User: The target is a DUF4376 domain-containing protein from Pseudomonas.

Target sequence: RGVDLMSVYVRIYADKVVEQIETNGDISTMYPPTLVWVCVDHLDPLPRQGWLAKEQGGEWLFSPELPITATPETQAVAIAAERFMHEAGGVIVDGLTIETTRDSQTLIAGMGLSAIVDPEYRCNFKSANGFVEIDAPRILAIAKAVRTHVQACFDRERELLLAIDSGNYRPEMLTEGWPDVPPVPEPGL

Starting nanobody: QVQLQESGGGLVQAGGSLRLSCTTSGFTDDPYIISWFRQAPGEEREFVGAIRWVTGLTDYADSVEGRFTISRDNAKNTFYLQMNSLKTEDTAVYYCARNEPGNVRDRYEISYKVWGQGTQVTVSS

Here is the predicted structure of the unmutated complex.
């Protein structure tokens, strides 16, 4: 009585694991012979997609994909890049979606100054849905919301840099804790 | 003035491999996300994968995870989609796209303002 065993295979391309499957079938009949498949049942942990693979002495050796070199300097660059993208993520103020790119920040600061010096100031503001006329109180609310958003982004960056300095930084923190962005429009158009 | 151009499409047998390129014109130091989308005839454009320029972090649709890999060249003006273990259902026009600043939701078509013209990939049985 034979035991039908499922085997785990990885496919190797350009010195990396590019695929993992589990099957009781014969790999040689399932795939073109030009593909390199290696049985990895005996390994713990099992090689995963992205791992390095090297043939040495008739054996395949696997190691986890090396991360981008994680030094305090490379981590700080990554955090600043992420902050820059979230900084431009926009805010919603009284139903208006407000762009918060650096150019928009500059424009809004100028509008805010005009609203401070002239309480009767009005302008046409370009929103995602077209132009809307806004008055000085609404301009000031927008300017304040933009400044608050930008500050929250820089505050998060500072928190992450402190985590690096204290040894508490984890890679998943890079995409966490940023200010909310306006929602994506519903699909179905 | 950023423009994107795909290349490397063609006809390939099932189980084969193909490498697409996306070349950007215009230099910027600003962080961005480059993505690949695909569209089969009569279907909506579908997310394939994305890469964050600075970190190299990637995200892939479930349908291509483990088979497709996104990377960039050293000059950072060309991005690649390496497609392995191709299936007939991978047949589509493949597009690269770059996000609009601040659109960090990499899986959504609306996040991307700049698009290439597309390159046809056909996977035969």
């Amino acid at each position: 009585r034979g035991v039908d065993l499922m085997s785990v295979y990885v496919r190797i391309y350009a010195d990396k694991v590019v695929e993992q499957i589990e099957t009781n079938g014969d790999i040689s009949t399932m795939y073109p012979p030009t593909l390199v498949w290696v049985c990895v049942d005996h390994l713990d942990p099992l090689p995963r997609q992205g791992w390095l693979a090297k043939e040495q002495g008739g054996e395949w050796l696997f190691s986890p994909e090396l991360p981008i070199t994680a030094t305090p300097e490379t981590q700080a660059v990554a955090i600043a890049a992420e902050r820059f993208m979230h900084e431009a993520g926009g805010v919603i103020v009284d139903g208006l979606t407000i762009e918060t790119t650096r150019d928009s920040q500059t424009l809004i600061a100028g509008m805010g100054l005009s609203a401070i010096v002239d309480p009767e100031y009005r302008c046409n503001f370009k929103s995602a849905n077209g132009f809307v006329e806004i008055d000085a109180p609404r301009i000031l609310a927008i300017a304040k919301a933009v400044r608050t958003h930008v500050q929250a982004c820089f505050d998060r960056e500072r928190e992450l840099l402190l985590a690096i300095d204290s040894g508490n930084y984890r890679p998943e923190m890079l995409t966490e804790g940023w200010p909310d962005v306006p929602p994506v429009p519903e699909p179905g158009l | 003035q950023v423009q994107l151009q795909e290349s490397g499409g063609g006809l390939v047998q099932a189980g084969g491999s193909l490498r697409l390129s996306c070349t950007t014109s215009g230099f910027t130091d600003d962080p961005y996300i480059i993505s690949w989308f695909r569209q089969a005839p009569g279907e909506e454009r579908e997310f394939v994968g994305a890469i964050r320029w600075v970190t190299g972090l990637t995200d892939y649709a479930d349908s291509v995870e483990g088979r497709f890999t996104i990377s960039r060249d050293n000059a950072k003006n060309t991005f690649y989609l390496q497609m392995n273990s191709l299936k007939t259902e991978d047949t589509a026009v493949y597009y690269c796209a770059r996000n609009e600043p601040g659109n960090v939701r990499d899986r959504y078509e609306i996040s991307y303002k700049v698009w290439g013209q597309g390159t046809q990939v056909t996977v035969s049985s």

Advisor: Every structure and change in binding described here is predicted, not measured.

User: Numbering each chain sequentially, what does E100R do in the binder?

Advisor: E100R ranks higher than the start and becomes the current lead. In the binder's CDR3 loop, Glu100 sits near the target's Glu99, bringing negative charges together. Arginine makes no lasting contact and the binder shifts, so the benefit probably comes from relieving that repulsion.

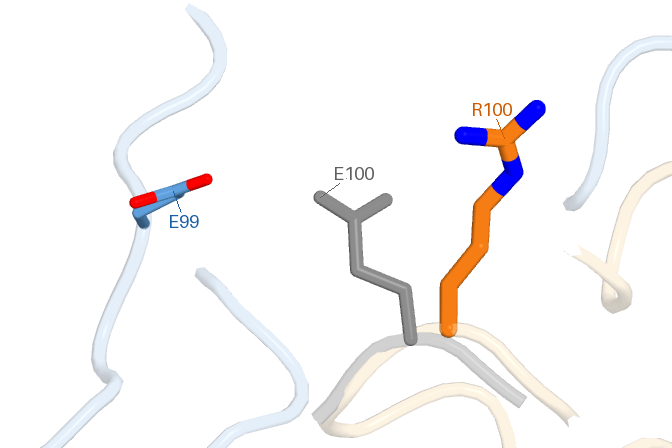
E100R beside target Glu99, with the old side chain gray, the new one orange and target residues blue. Dashes in these pictures mark polar contacts in a single prediction; the discussion ignores those that don't recur across predictions.

User: What about P101E next door?

Advisor: P101E ranks far lower than the current lead. Binder Pro101 only grazes target Ala88 and Thr101, yet with glutamate the binder has no reliable placement. Proline restricts the backbone, so it may matter more for shaping CDR3 than for its contacts.

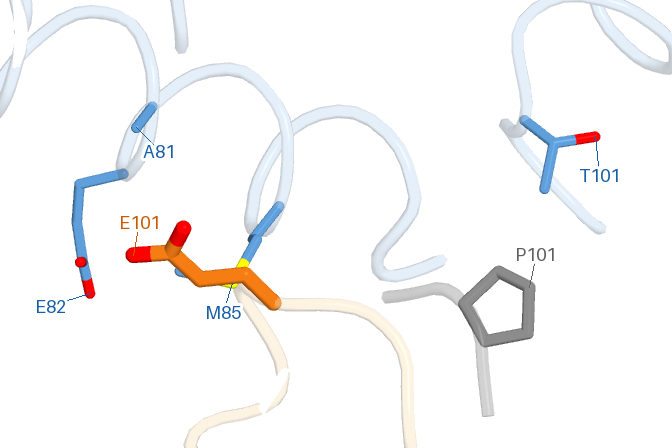
P101E overlaid on the earlier pose, with target Ala81, Glu82, Met85 and Thr101.

User: How does T55G fare in CDR2?

Advisor: T55G ranks higher and is carried forward. Binder Thr55 rests against target Ala78, whereas glycine just brushes that residue and target Ile68. The binder moves, and its Val54 gains contact with target Val77. Removing the side chain may let the loop settle better against this helix.

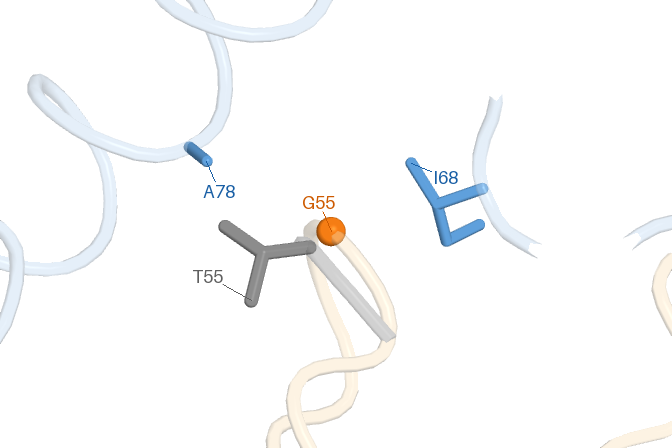
T55G near target Ile68 and Ala78, with the old binder overlaid on the new pose.

User: And I110S in CDR3?

Advisor: With I110S, the candidate ranks far lower. Binder Ile110 has no persistent target contact in the current lead, so those contacts do not explain why serine leaves the pose uncertain. In the starting design, however, it lies against target Val184 and Pro185, which suggests a use for its hydrophobic bulk.

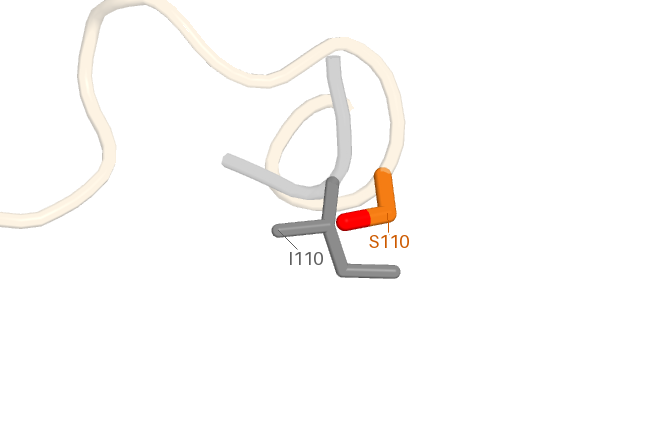
I110S overlaid on the earlier pose.

User: What happens with G56V and P101V together?

Advisor: The pair ranks far lower. In the current lead, Gly56 of CDR2 lightly touches target Ile68, and binder Pro101 skims target Ala88 and Thr101. With both valines, no dependable pose emerges. Branched side chains could distort either loop, but the effects cannot be separated.

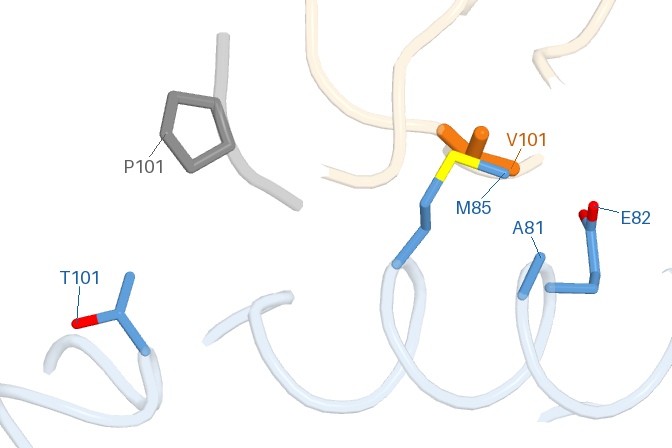
P101V overlaid on the earlier pose, with target Ala81, Glu82, Met85 and Thr101.

User: What does the charge reversal K113D do?

Advisor: K113D ranks higher, joining E100R and T55G in the current lead. Neither lysine nor aspartate holds a steady target contact from this position late in CDR3. The pose changes, but the contacts leave the gain unexplained.

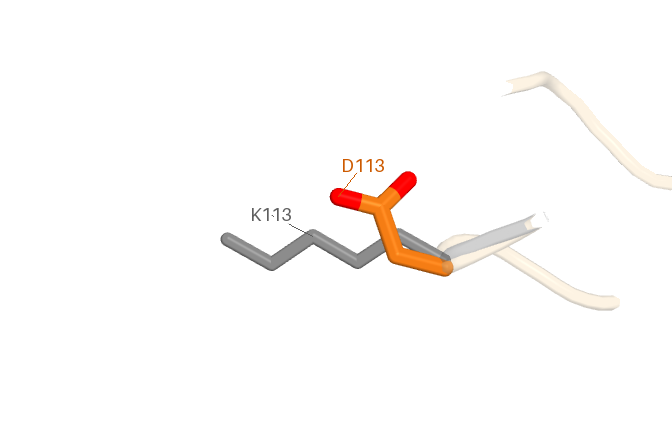
K113D, with the old binder overlaid on the new pose.

User: How about R52L in CDR2?

Advisor: R52L ranks far lower. Binder Arg52 forms a salt bridge with target Glu82 and lies against both that residue and target Met85. Leucine offers a hydrophobic surface but lacks the reach and positive charge, which probably explains why this candidate cannot be placed with confidence.

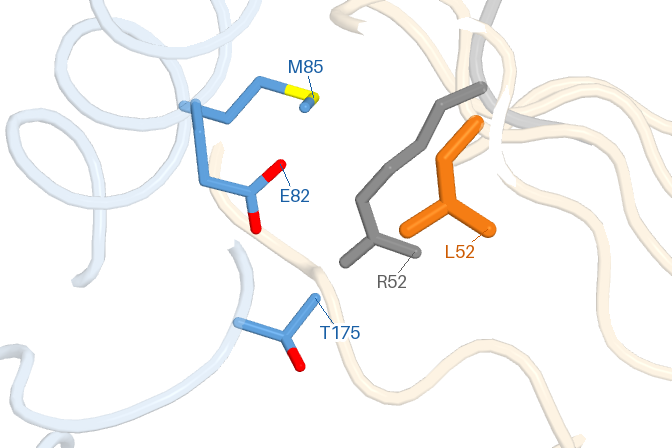
R52L overlaid on the earlier pose, with target Glu82, Met85 and Thr175.

User: Where does G102Y land?

Advisor: G102Y ranks far lower than the current lead. Gly102 in CDR3 makes only glancing contact with target Met85, Ala88 and Gly89. Tyrosine presses against target Ala88 and Thr101, the pose shifts, and binder Val54 picks up target Ala78. The ring may gain its contacts by pushing the binder out of a better arrangement.

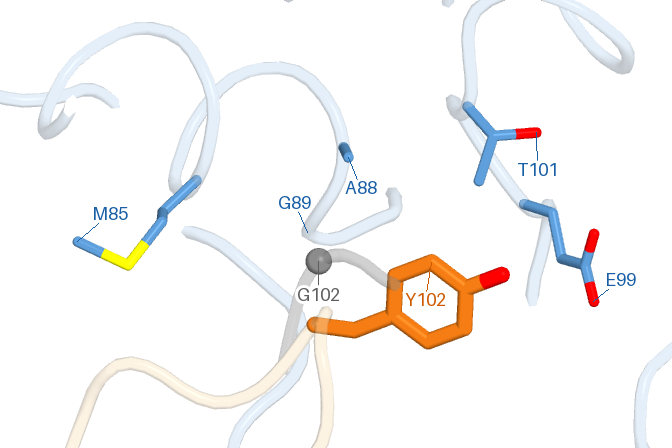
G102Y among target Met85, Ala88, Gly89, Glu99 and Thr101.

User: And G102L at the same position?

Advisor: G102L also ranks far lower. Where glycine fits beside target Met85, Ala88 and Gly89, leucine yields no trustworthy pose. It is nonpolar, like much of this patch, so the likelier problem is space or backbone shape.

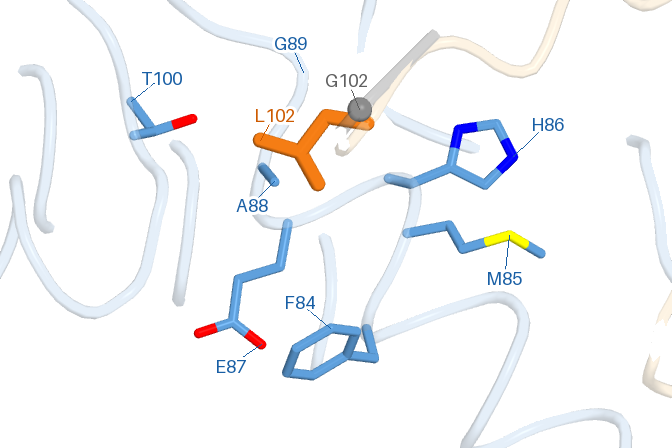
G102L overlaid on the earlier pose, with target Phe84 through Gly89 and Thr100.

User: What comes of combining Y32R and P101D?

Advisor: Together they rank far lower. Tyr32 in CDR1 has slight contact with target Met85, as binder Pro101 does with target Ala88 and Thr101. With charges at both positions, the binder's placement becomes unclear. Neither replacement can be blamed alone, though the result fits the earlier losses of that proline.

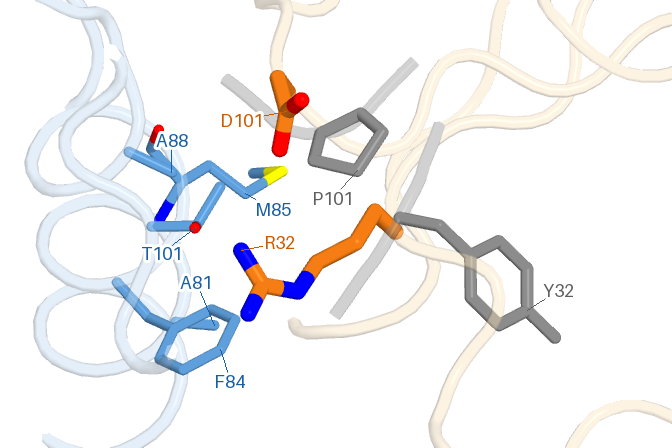
Y32R and P101D overlaid on the earlier pose, with target Ala81, Phe84, Met85, Ala88 and Thr101.

User: And R52Y with I110K?

Advisor: This candidate ranks far lower. In the current lead, binder Arg52 pairs with target Glu82, and binder Ile110 now sits against target Val184. Tyrosine cannot make the salt bridge, and lysine brings charge to a hydrophobic contact. Either or both could account for the lack of a convincing pose.

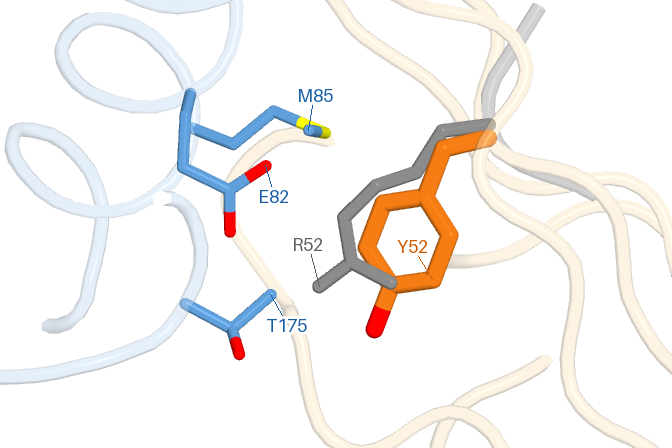
R52Y overlaid on the earlier pose, with target Glu82, Met85 and Thr175.

User: How does G102N compare?

Advisor: G102N ranks far lower than the current lead. Asparagine leans on target Gly89, which glycine only brushes, and the binder shifts. Aromatic, aliphatic and polar replacements all lose here, suggesting that this spot at the end of a target helix needs glycine's small size or backbone freedom.

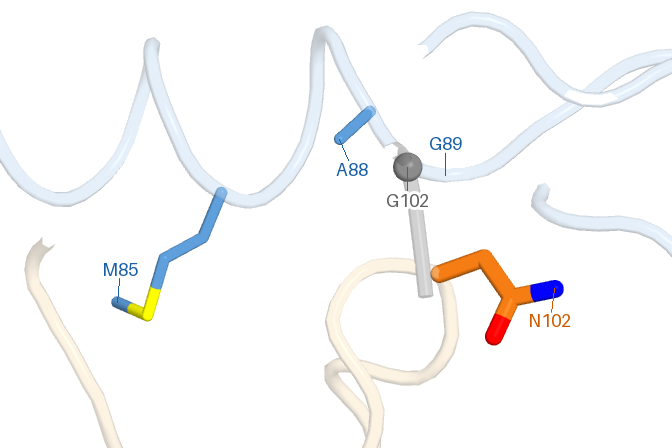
G102N beside target Met85, Ala88 and Gly89.

User: What about R52S and L57H, both in CDR2?

Advisor: The combination ranks far lower. Serine gives up binder Arg52's salt bridge to target Glu82, while histidine puts a more polar ring where binder Leu57 meets target Leu174. No reliable pose results. Losing the arginine is a plausible cause, given R52L, but the share due to L57H is unknown.

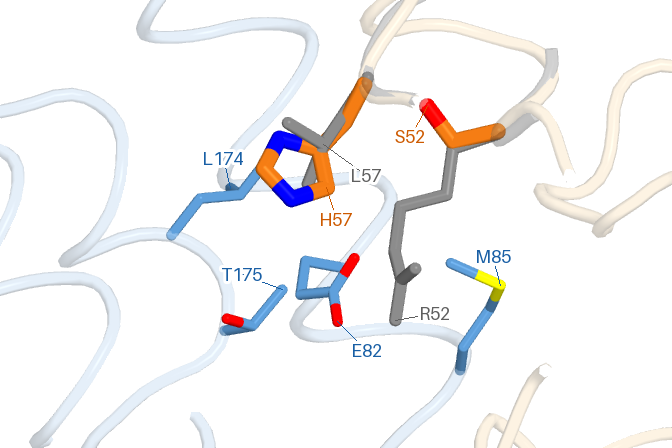
R52S and L57H overlaid on the earlier pose, with target Glu82, Met85, Leu174 and Thr175.

User: What does R105K do in CDR3?

Advisor: R105K ranks about level with the current lead, which keeps its arginine. Binder Arg105 only skims target Val181, Pro183 and Val184, and lysine makes no lasting contact in a shifted pose. With the charge preserved and such light contacts at stake, there may be little to lose.

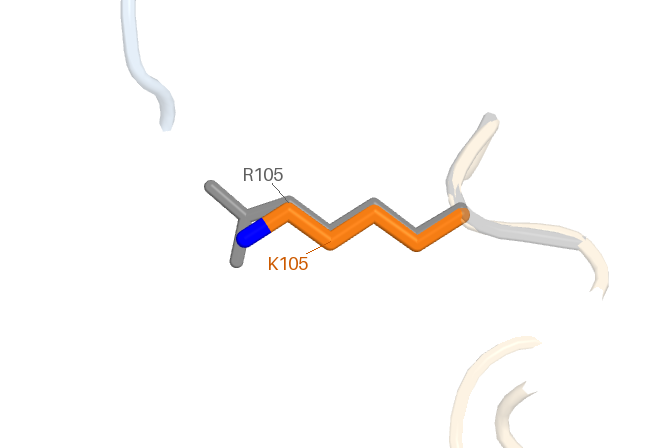
R105K, with the old binder overlaid on the new pose.

User: And N103G with D106I?

Advisor: This pair ranks higher, and both enter the current lead. Neither CDR3 position steadily touches the target before or after. Between them, however, binder Val104 and Arg105 now settle against target Val181, and that arginine hydrogen-bonds to its backbone. The replacements may help the loop present these residues, though neither can be credited alone.

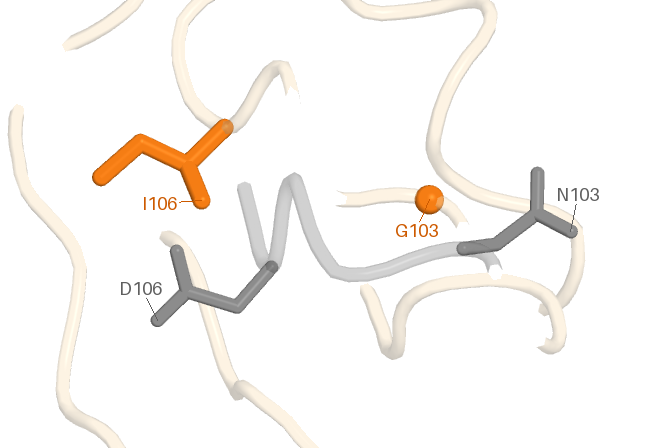
N103G and D106I in close-up.

User: Which design ranks highest overall?

Advisor: The candidate carrying E100R, T55G, K113D, N103G and D106I. It ranks far higher than the start, and its interface is predicted with confidence.

Its sequence: QVQLQESGGGLVQAGGSLRLSCTTSGFTDDPYIISWFRQAPGEEREFVGAIRWVGGLTDYADSVEGRFTISRDNAKNTFYLQMNSLKTEDTAVYYCARNRPGGVRIRYEISYDVWGQGTQVTVSS

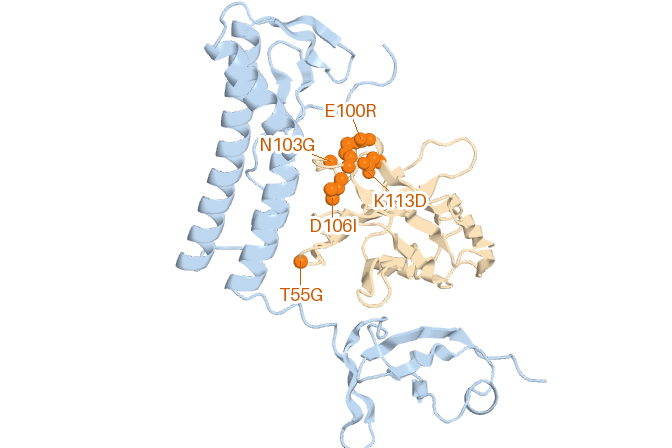
The whole final complex, with the target pale blue, the binder pale orange and side chains that differ from the start as orange spheres.

User: What does this target want from a binder?

Advisor: The predictions favor mostly nonpolar packing along the target helix that runs through Val77 to Ala88. Binder Pro31 covers target Ala81, Phe84 and Met85, with binder Asp30 also against that phenylalanine and binder Ile33 against the methionine. Binder Val54 meets target Val77 and Ala81, and binder Val104 meets target Met85, His86 and Val181. Within this patch, target Glu82 calls for a long, positively charged partner, supplied by binder Arg52.

On the loop near the target's C-terminus, binder Arg105 hydrogen-bonds to the backbone of target Val181 and Pro182, while the bulky binder residues Tyr108 and Ile110 cover target Val184.

In the binder's loops, the predictions favor glycine at 55 and 102, proline at 101, aspartate at 113, and Gly103 together with Ile106. They disfavor an acidic residue at binder position 100 near target Glu99, the loss of binder Arg52, a polar replacement for binder Ile110, and added bulk at binder position 102, even when it makes new contacts.